The surface that the binder covered took in a strand at one end of the target chain, a nearby turn with its flanking strands, and one face of a helix. It offered exposed backbone, hydrophobic side chains and charges of both signs. The target was the bacterial UPF0235 protein HRbin29_00463, or possibly one domain of it, and the binder was a 91-residue miniprotein.

Target sequence: MVRITLSVTPRASKPRVVWDGAVLRVWVTAPPVDGAANSAALALIAESLEVPRRAVRIAAGATSRRKVLEIDADPGDLARKLERLGP

Starting binder: DDDSDVYIMVFRNSKGRPKIFQFKKKDEKMFERFLELIEEGREKGYRPYVKKKNGNIVIALKKDGNPVVYEVDSEGNVTRLKSEEAYEFLQ

Co-folded model of the target and the binder:
């Protein structure tokens, strides 16, 4: 199980995912209400990392700007995938 | 179960090669301080370069030449390195 620091920006003009080396930054068009932004972020993350949706979840800080994302993946494999999302 | 849980970061070392840094839950203080320094540098437009040093982490924040270099120990204590030590990190 791998944990990553996640930042979700709601109400963005278009979806984006960027790995800056320490934080996975995600922009979604969904509003920041009723978990909509978090749900949209998880779906986009799963797609971008090419992992099943069930492999990703928010483990802490669901209502916080800085969240903990958990991913059921091998750390080395995940690190390589994250590098492809770099600036 | 709990022993398999890690935080990962991917940063370039002094030679520009990407390196994977893994932090276990017990290293949370070091991880949190490390993340704070990275975030502060990012907001100011610095690019981080990261290296391990005897159980500590050394972070060089580089933007326009001379880097600002910090060392973080396992307890989260932060020390700013002098210019001479920063030069050695870039070698």

Every structure and every change in binding here was computed, and none was measured. Each step made substitutions in the parent, our best binder up to that point, and only a variant that outperformed it was carried forward.

## Step 1: I8->V

We began with I8->V, which shortened a side chain in the binder's first strand. The starting design had no reliable placement on the target, so I8 had no contacts to describe. For this variant, predicted binding deteriorated. It could not be placed either, leaving no structural explanation.

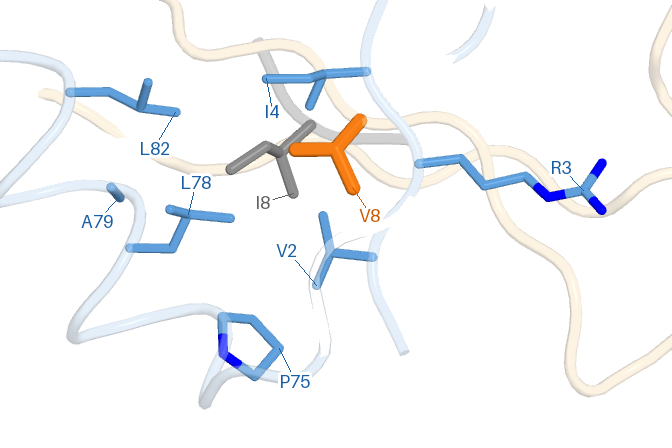
I8->V near target V2, I4 and L78, with the old side chain in gray, the new one in orange and target residues in blue. The close-ups each come from a single predicted structure, whose polar contacts are dashed; the description keeps to bonds found in a majority of the models.

## Step 2: L35->V

L35->V lay in the binder's first helix, where the leucine likewise had no assignable partners. The variant was predicted to be the stronger binder, and became the parent. It now settled on the target, with V35 grazing target T5, V23 and R66. Perhaps the shorter side chain let the helix sit closer.

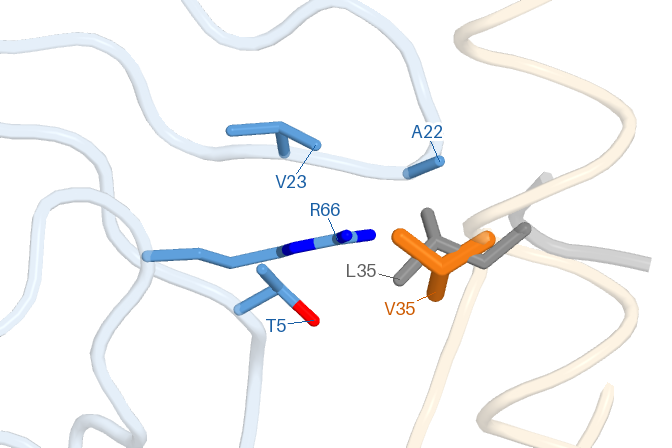
L35->V with target T5, A22, V23 and R66.

## Step 3: D5->W, R12->W, F31->I

Binder D5, in the first strand, rested on target M1 and formed a salt bridge with target R3, close to the like-charged E70. Binder R12, in a loop, paired with target E83, and helical F31 brushed target T5. With all three replaced, the modelled hold loosened. No trustworthy pose remained. Tryptophan cannot form either salt bridge, a plausible cost, though no substitution was isolated.

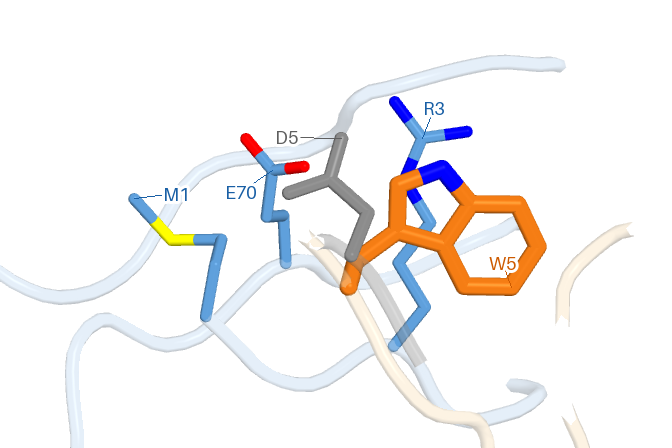
D5->W with target M1, R3 and E70.

## Step 4: D5->W, R12->Y, R42->K

The same two salt-bridging residues changed again, along with binder R42, which reached from the helix to target D20 through packing, a salt bridge and a hydrogen bond to its backbone. Predicted affinity came out behind the parent's. The placement was again uncertain. Lysine kept its charge, but the two aromatics probably could not replace the lost ion pairs.

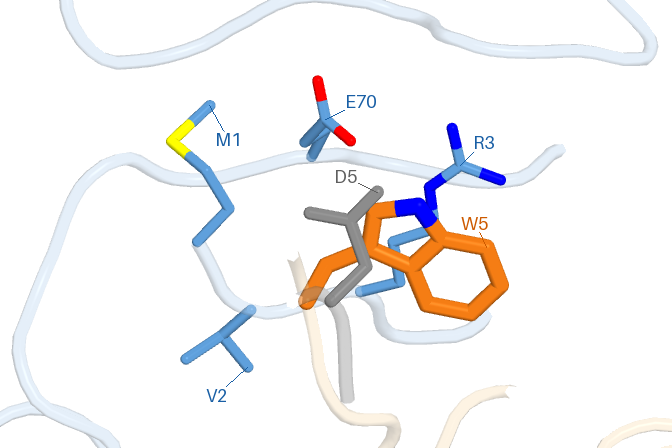
D5->W with target M1, V2, R3 and E70.

## Step 5: V6->A, Q22->K

Binder V6 made backbone hydrogen bonds with target M1 and R3 and packed against target V2. Binder Q22, in the second strand, only skimmed target P75. For the double variant, computed binding deteriorated sharply. The pose became unreliable. Alanine offers less packing and favors strands less than valine, so it may have undermined the pairing, although the lysine could share the blame.

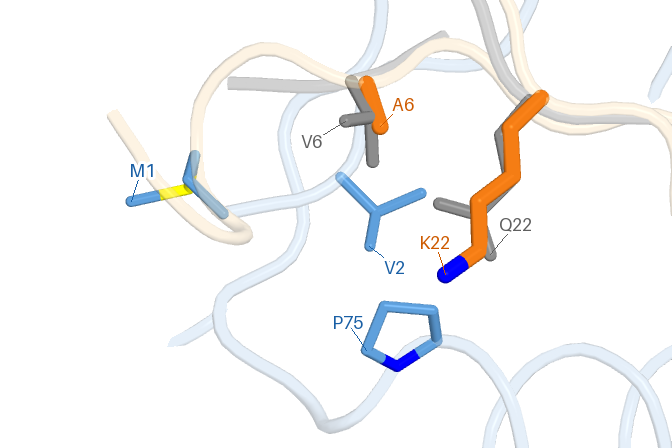
V6->A and Q22->K with target M1, V2 and P75.

## Step 6: S4->N

Binder S4, in the loop before the first strand, lightly touched target M1. The asparagine variant was modelled as neither stronger nor weaker, and was set aside. N4 made the same faint contact, so exchanging small polar residues apparently mattered little here.

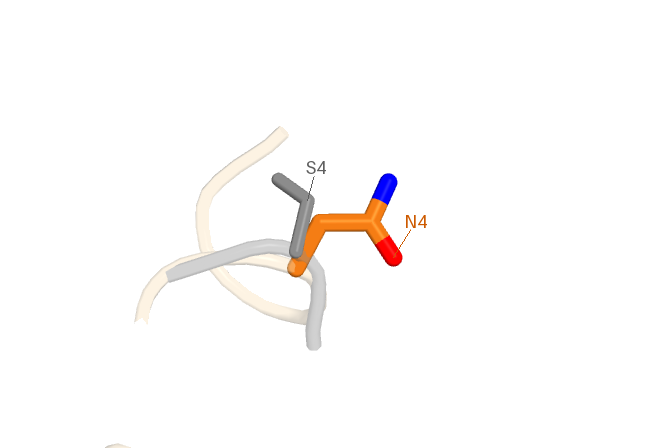
S4->N, with no target residue near enough to be drawn.

## Step 7: E39->Y, R42->L

On the binder's helix, E39 packed against target V23 and paired with target R25, but lay near the negative target D20, which binder R42 gripped. With both replaced, the predicted hold loosened greatly. No dependable pose emerged. Leucine cannot reproduce arginine's polar bonds, and tyrosine may have been too bulky; either could account for the loss.

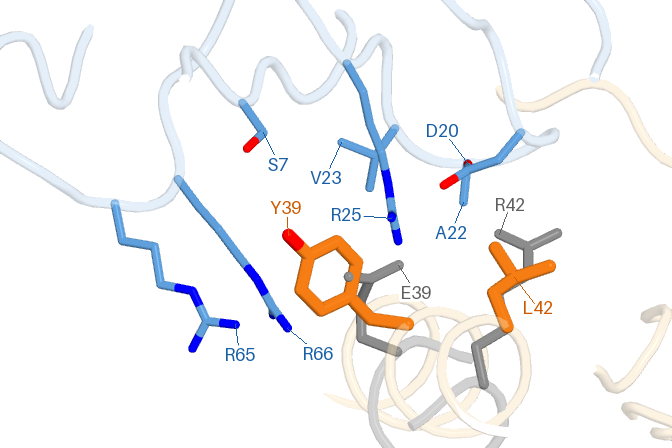
E39->Y and R42->L with target D20, V23, R25 and R66.

## Step 8: S4->N, M9->L

S4->N returned, at the light contact with target M1, alongside M9->L in the first strand, where methionine lay against target A22. Computed affinity came out ahead, and the variant became the parent. Both new residues kept the old contacts, which therefore did not explain the gain. Since S4->N alone had been neutral, the leucine probably mattered, by itself or in combination.

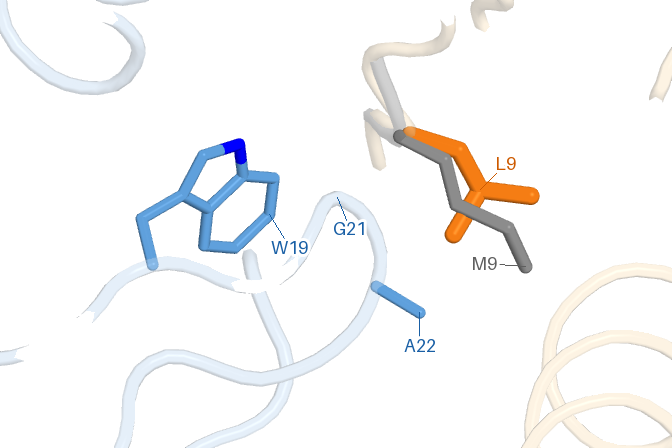
M9->L with target W19, G21 and A22.

## Step 9: K25->R

Binder K25 sat in a loop without a steady partner on the target. For the arginine variant, predicted binding persisted essentially unchanged, so the parent stayed. The new side chain approached target R3, a like charge, at no evident net cost.

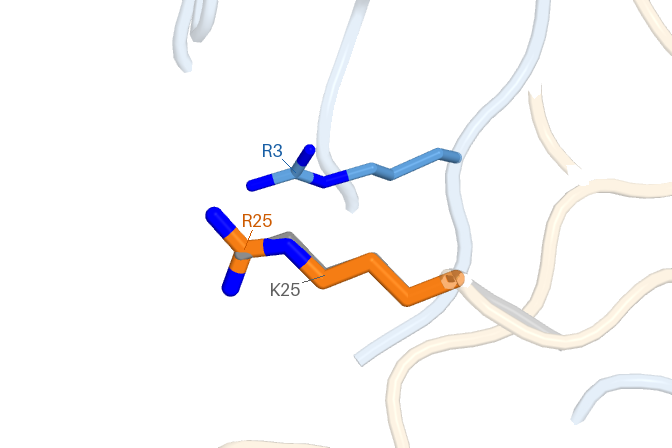
K25->R with target R3.

## Step 10: I8->V

I8->V was tried again, now that I8 packed against target V2 and I4 and shared a backbone hydrogen bond with target R3. The variant was modelled as by far the weaker binder. Valine kept the hydrogen bond and V2 but no longer reached I4, and binder D5 came off target M1. One carbon fewer seemed to leave this hydrophobic patch underfilled.

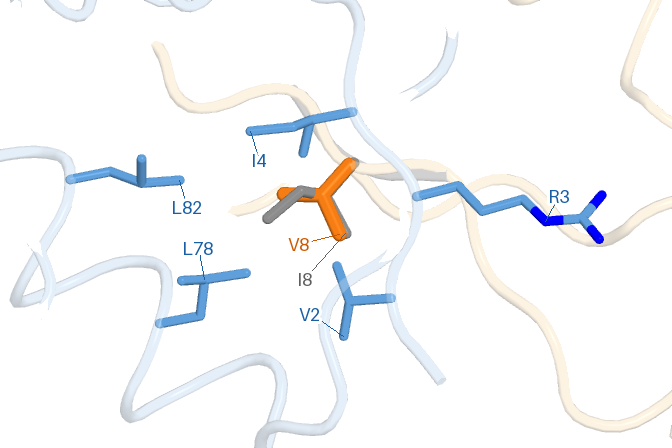
I8->V with target V2, R3, I4 and L78.

## Step 11: E39->T

Binder E39 now rested on target V23 and R66, still bridging to target R25 and still near target D20. With threonine there, the predicted hold tightened, giving us a new parent. T39 retained only the packing on R66. Relief from the repulsion with D20, using a small side chain, may have outweighed the lost salt bridge.

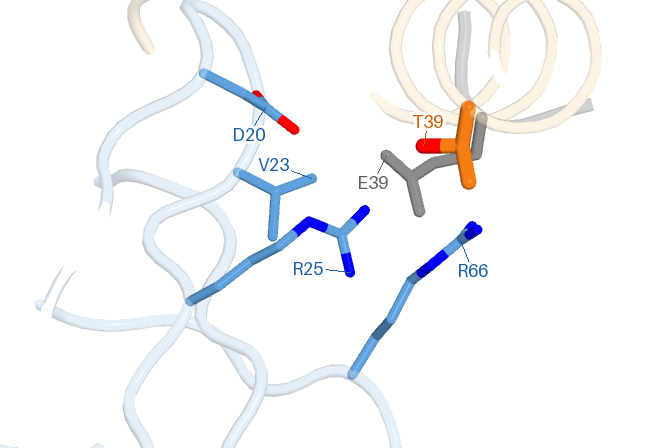
E39->T with target D20, V23, R25 and R66.

## Step 12: I8->L, L81->N

I8->L altered the shape of the side chain on target V2 and I4, while L81->N changed a binder loop residue with no lasting target contact. Modelled affinity came out behind. L8 preserved the old contacts and N81 made none, while binder D5 and Q22 gained packing on target R3 and P75, respectively. The contacts did not account for the decline.

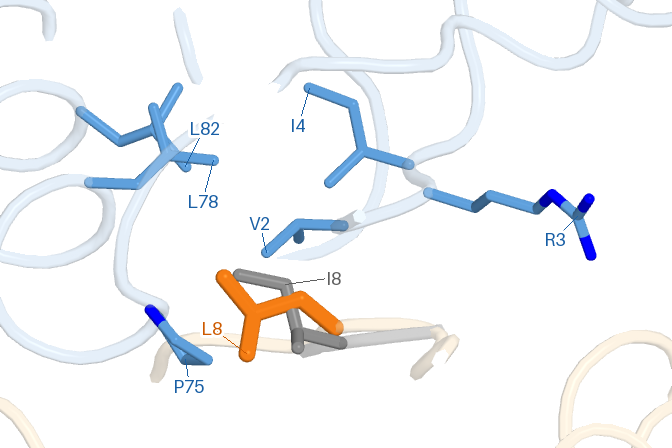
I8->L with target V2, R3, I4 and P75.

## Step 13: I20->P

Binder I20, in the second strand, leaned on A79 of the target's helix. For the proline variant, predicted binding deteriorated steeply. P20 still met A79, and both it and binder Q22 now packed against target P75. But proline lacks a backbone NH and fits strands poorly, so it probably disturbed the binder's own sheet.

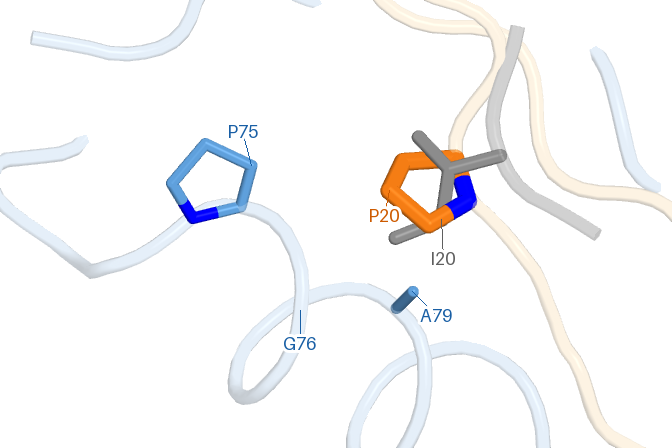
I20->P with target P75, G76 and A79.

## Step 14: I8->L, K25->R, E36->D

In this parent, binder I8 covered target V2 and I4, binder K25 lay near target R3, and helical E36 just reached target R66. The triple variant was predicted to be the weaker binder. Yet L8 added target L78, D36 formed a salt bridge with R66, and R25 stayed near R3. Aspartate's poor fit in helices offered one possible reason, though untested alone.

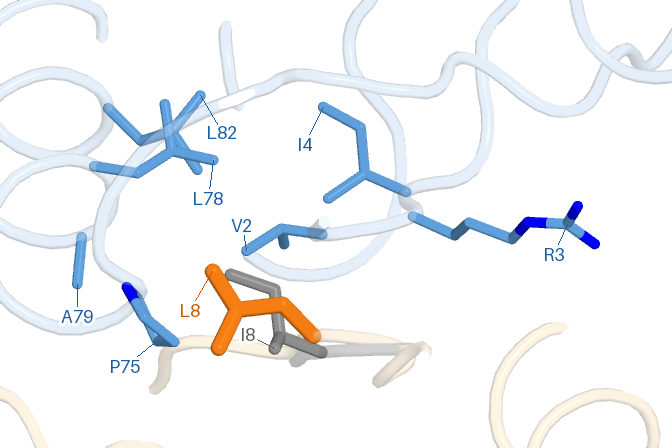
I8->L with target V2, I4, L78 and L82.

## Step 15: I8->L, L9->V

Two neighbors in the binder's first strand changed: I8, on target V2 and I4, and L9, on target A22. With both substitutions present, the modelled hold stayed about the same, and the parent remained. L8 gained target L78 and binder V10 gained a backbone hydrogen bond to target W19, but V9 only brushed target W19, G21 and A22. Gains and losses may have cancelled.

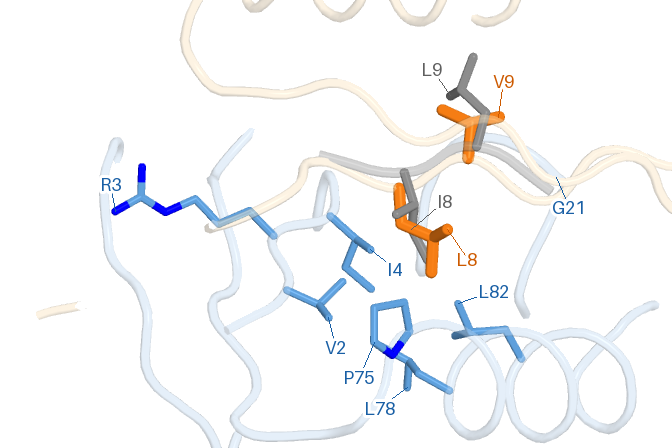
I8->L and L9->V with target V2, I4, G21 and L78.

## Step 16: K25->R, I38->A

Binder K25 lay near target R3, and binder I38 packed from the helix onto target A22. The variant's predicted affinity came out far behind. R25 packed against R3, but A38 scarcely reached A22, and binder R42 lost its salt bridge with target D20. With K25->R neutral in an earlier parent, the truncated isoleucine was the likelier cause.

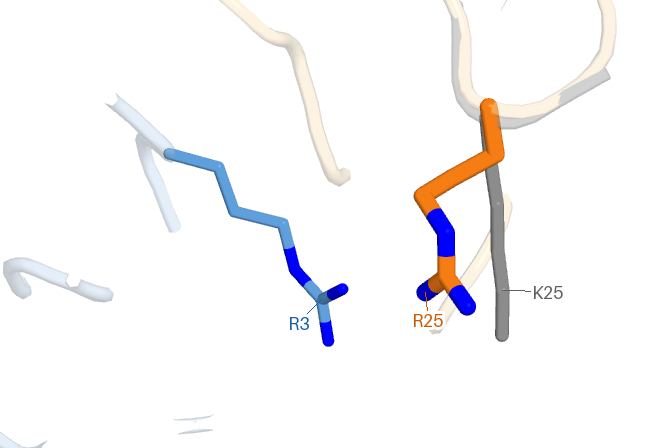
K25->R with target R3.

## Step 17: I8->L, L9->V, K25->R

This step combined substitutions at binder I8, on target V2 and I4, binder L9, on target A22, and binder K25, near target R3. Predicted binding improved, and all three were kept. L8 reached target L78, V9 skimmed the target's turn, and R25 packed against R3 despite their like charges. Binder N4 and V6 gained target P75, N4 made a backbone hydrogen bond with target M1, and binder D5 cleared target E70, although binder Y7 and V10 lost hydrogen bonds to target R3 and G21, respectively. Only K25->R separated this variant from step 15, so arginine apparently helped in this company.

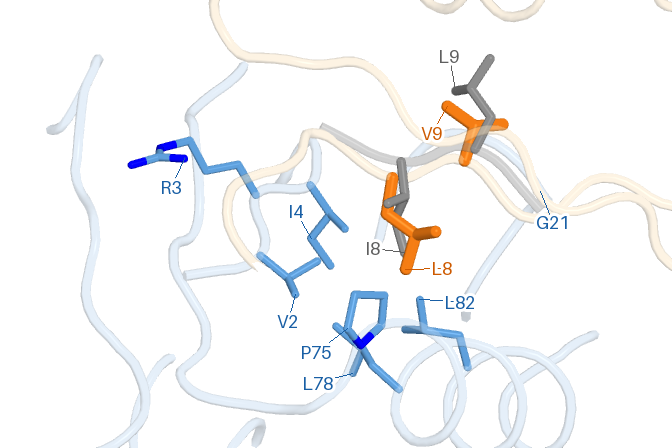
I8->L and L9->V with target V2, I4, G21 and L78.

## What the predictions favored

The best design overall came from step 17 and carried S4->N, I8->L, M9->V, K25->R, L35->V and E39->T. It had a confidently modelled interface and was predicted to bind far better than the start.

Final binder: DDDNDVYLVVFRNSKGRPKIFQFKRKDEKMFERFVELITEGREKGYRPYVKKKNGNIVIALKKDGNPVVYEVDSEGNVTRLKSEEAYEFLQ

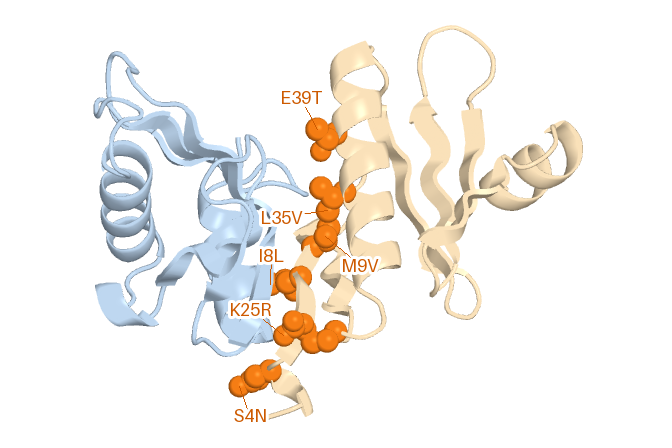
The final complex, with the target in pale blue, the binder in pale orange and side chains that differ from the start as orange spheres.

The predictions favored a binder strand paired with the backbone of target M1 and R3, with valine at binder position 6 and isoleucine or leucine at 8 covering target V2 and I4. Binder V10 and I20 supplied hydrophobic cover for the target's helix at A79. On the binder's helix, the preference was for a compact valine at 35, a full-sized hydrophobe at 38 against target A22, and a small, uncharged threonine at 39.

Around that core, the favored designs kept binder D5, R12 and R42 opposite target R3, E83 and D20, respectively, though these were only ever changed in groups. The predictions argued against trading those charges for aromatic or hydrophobic residues, shrinking positions 6, 8 or 38, keeping a negative charge at 39, or putting proline in the second strand.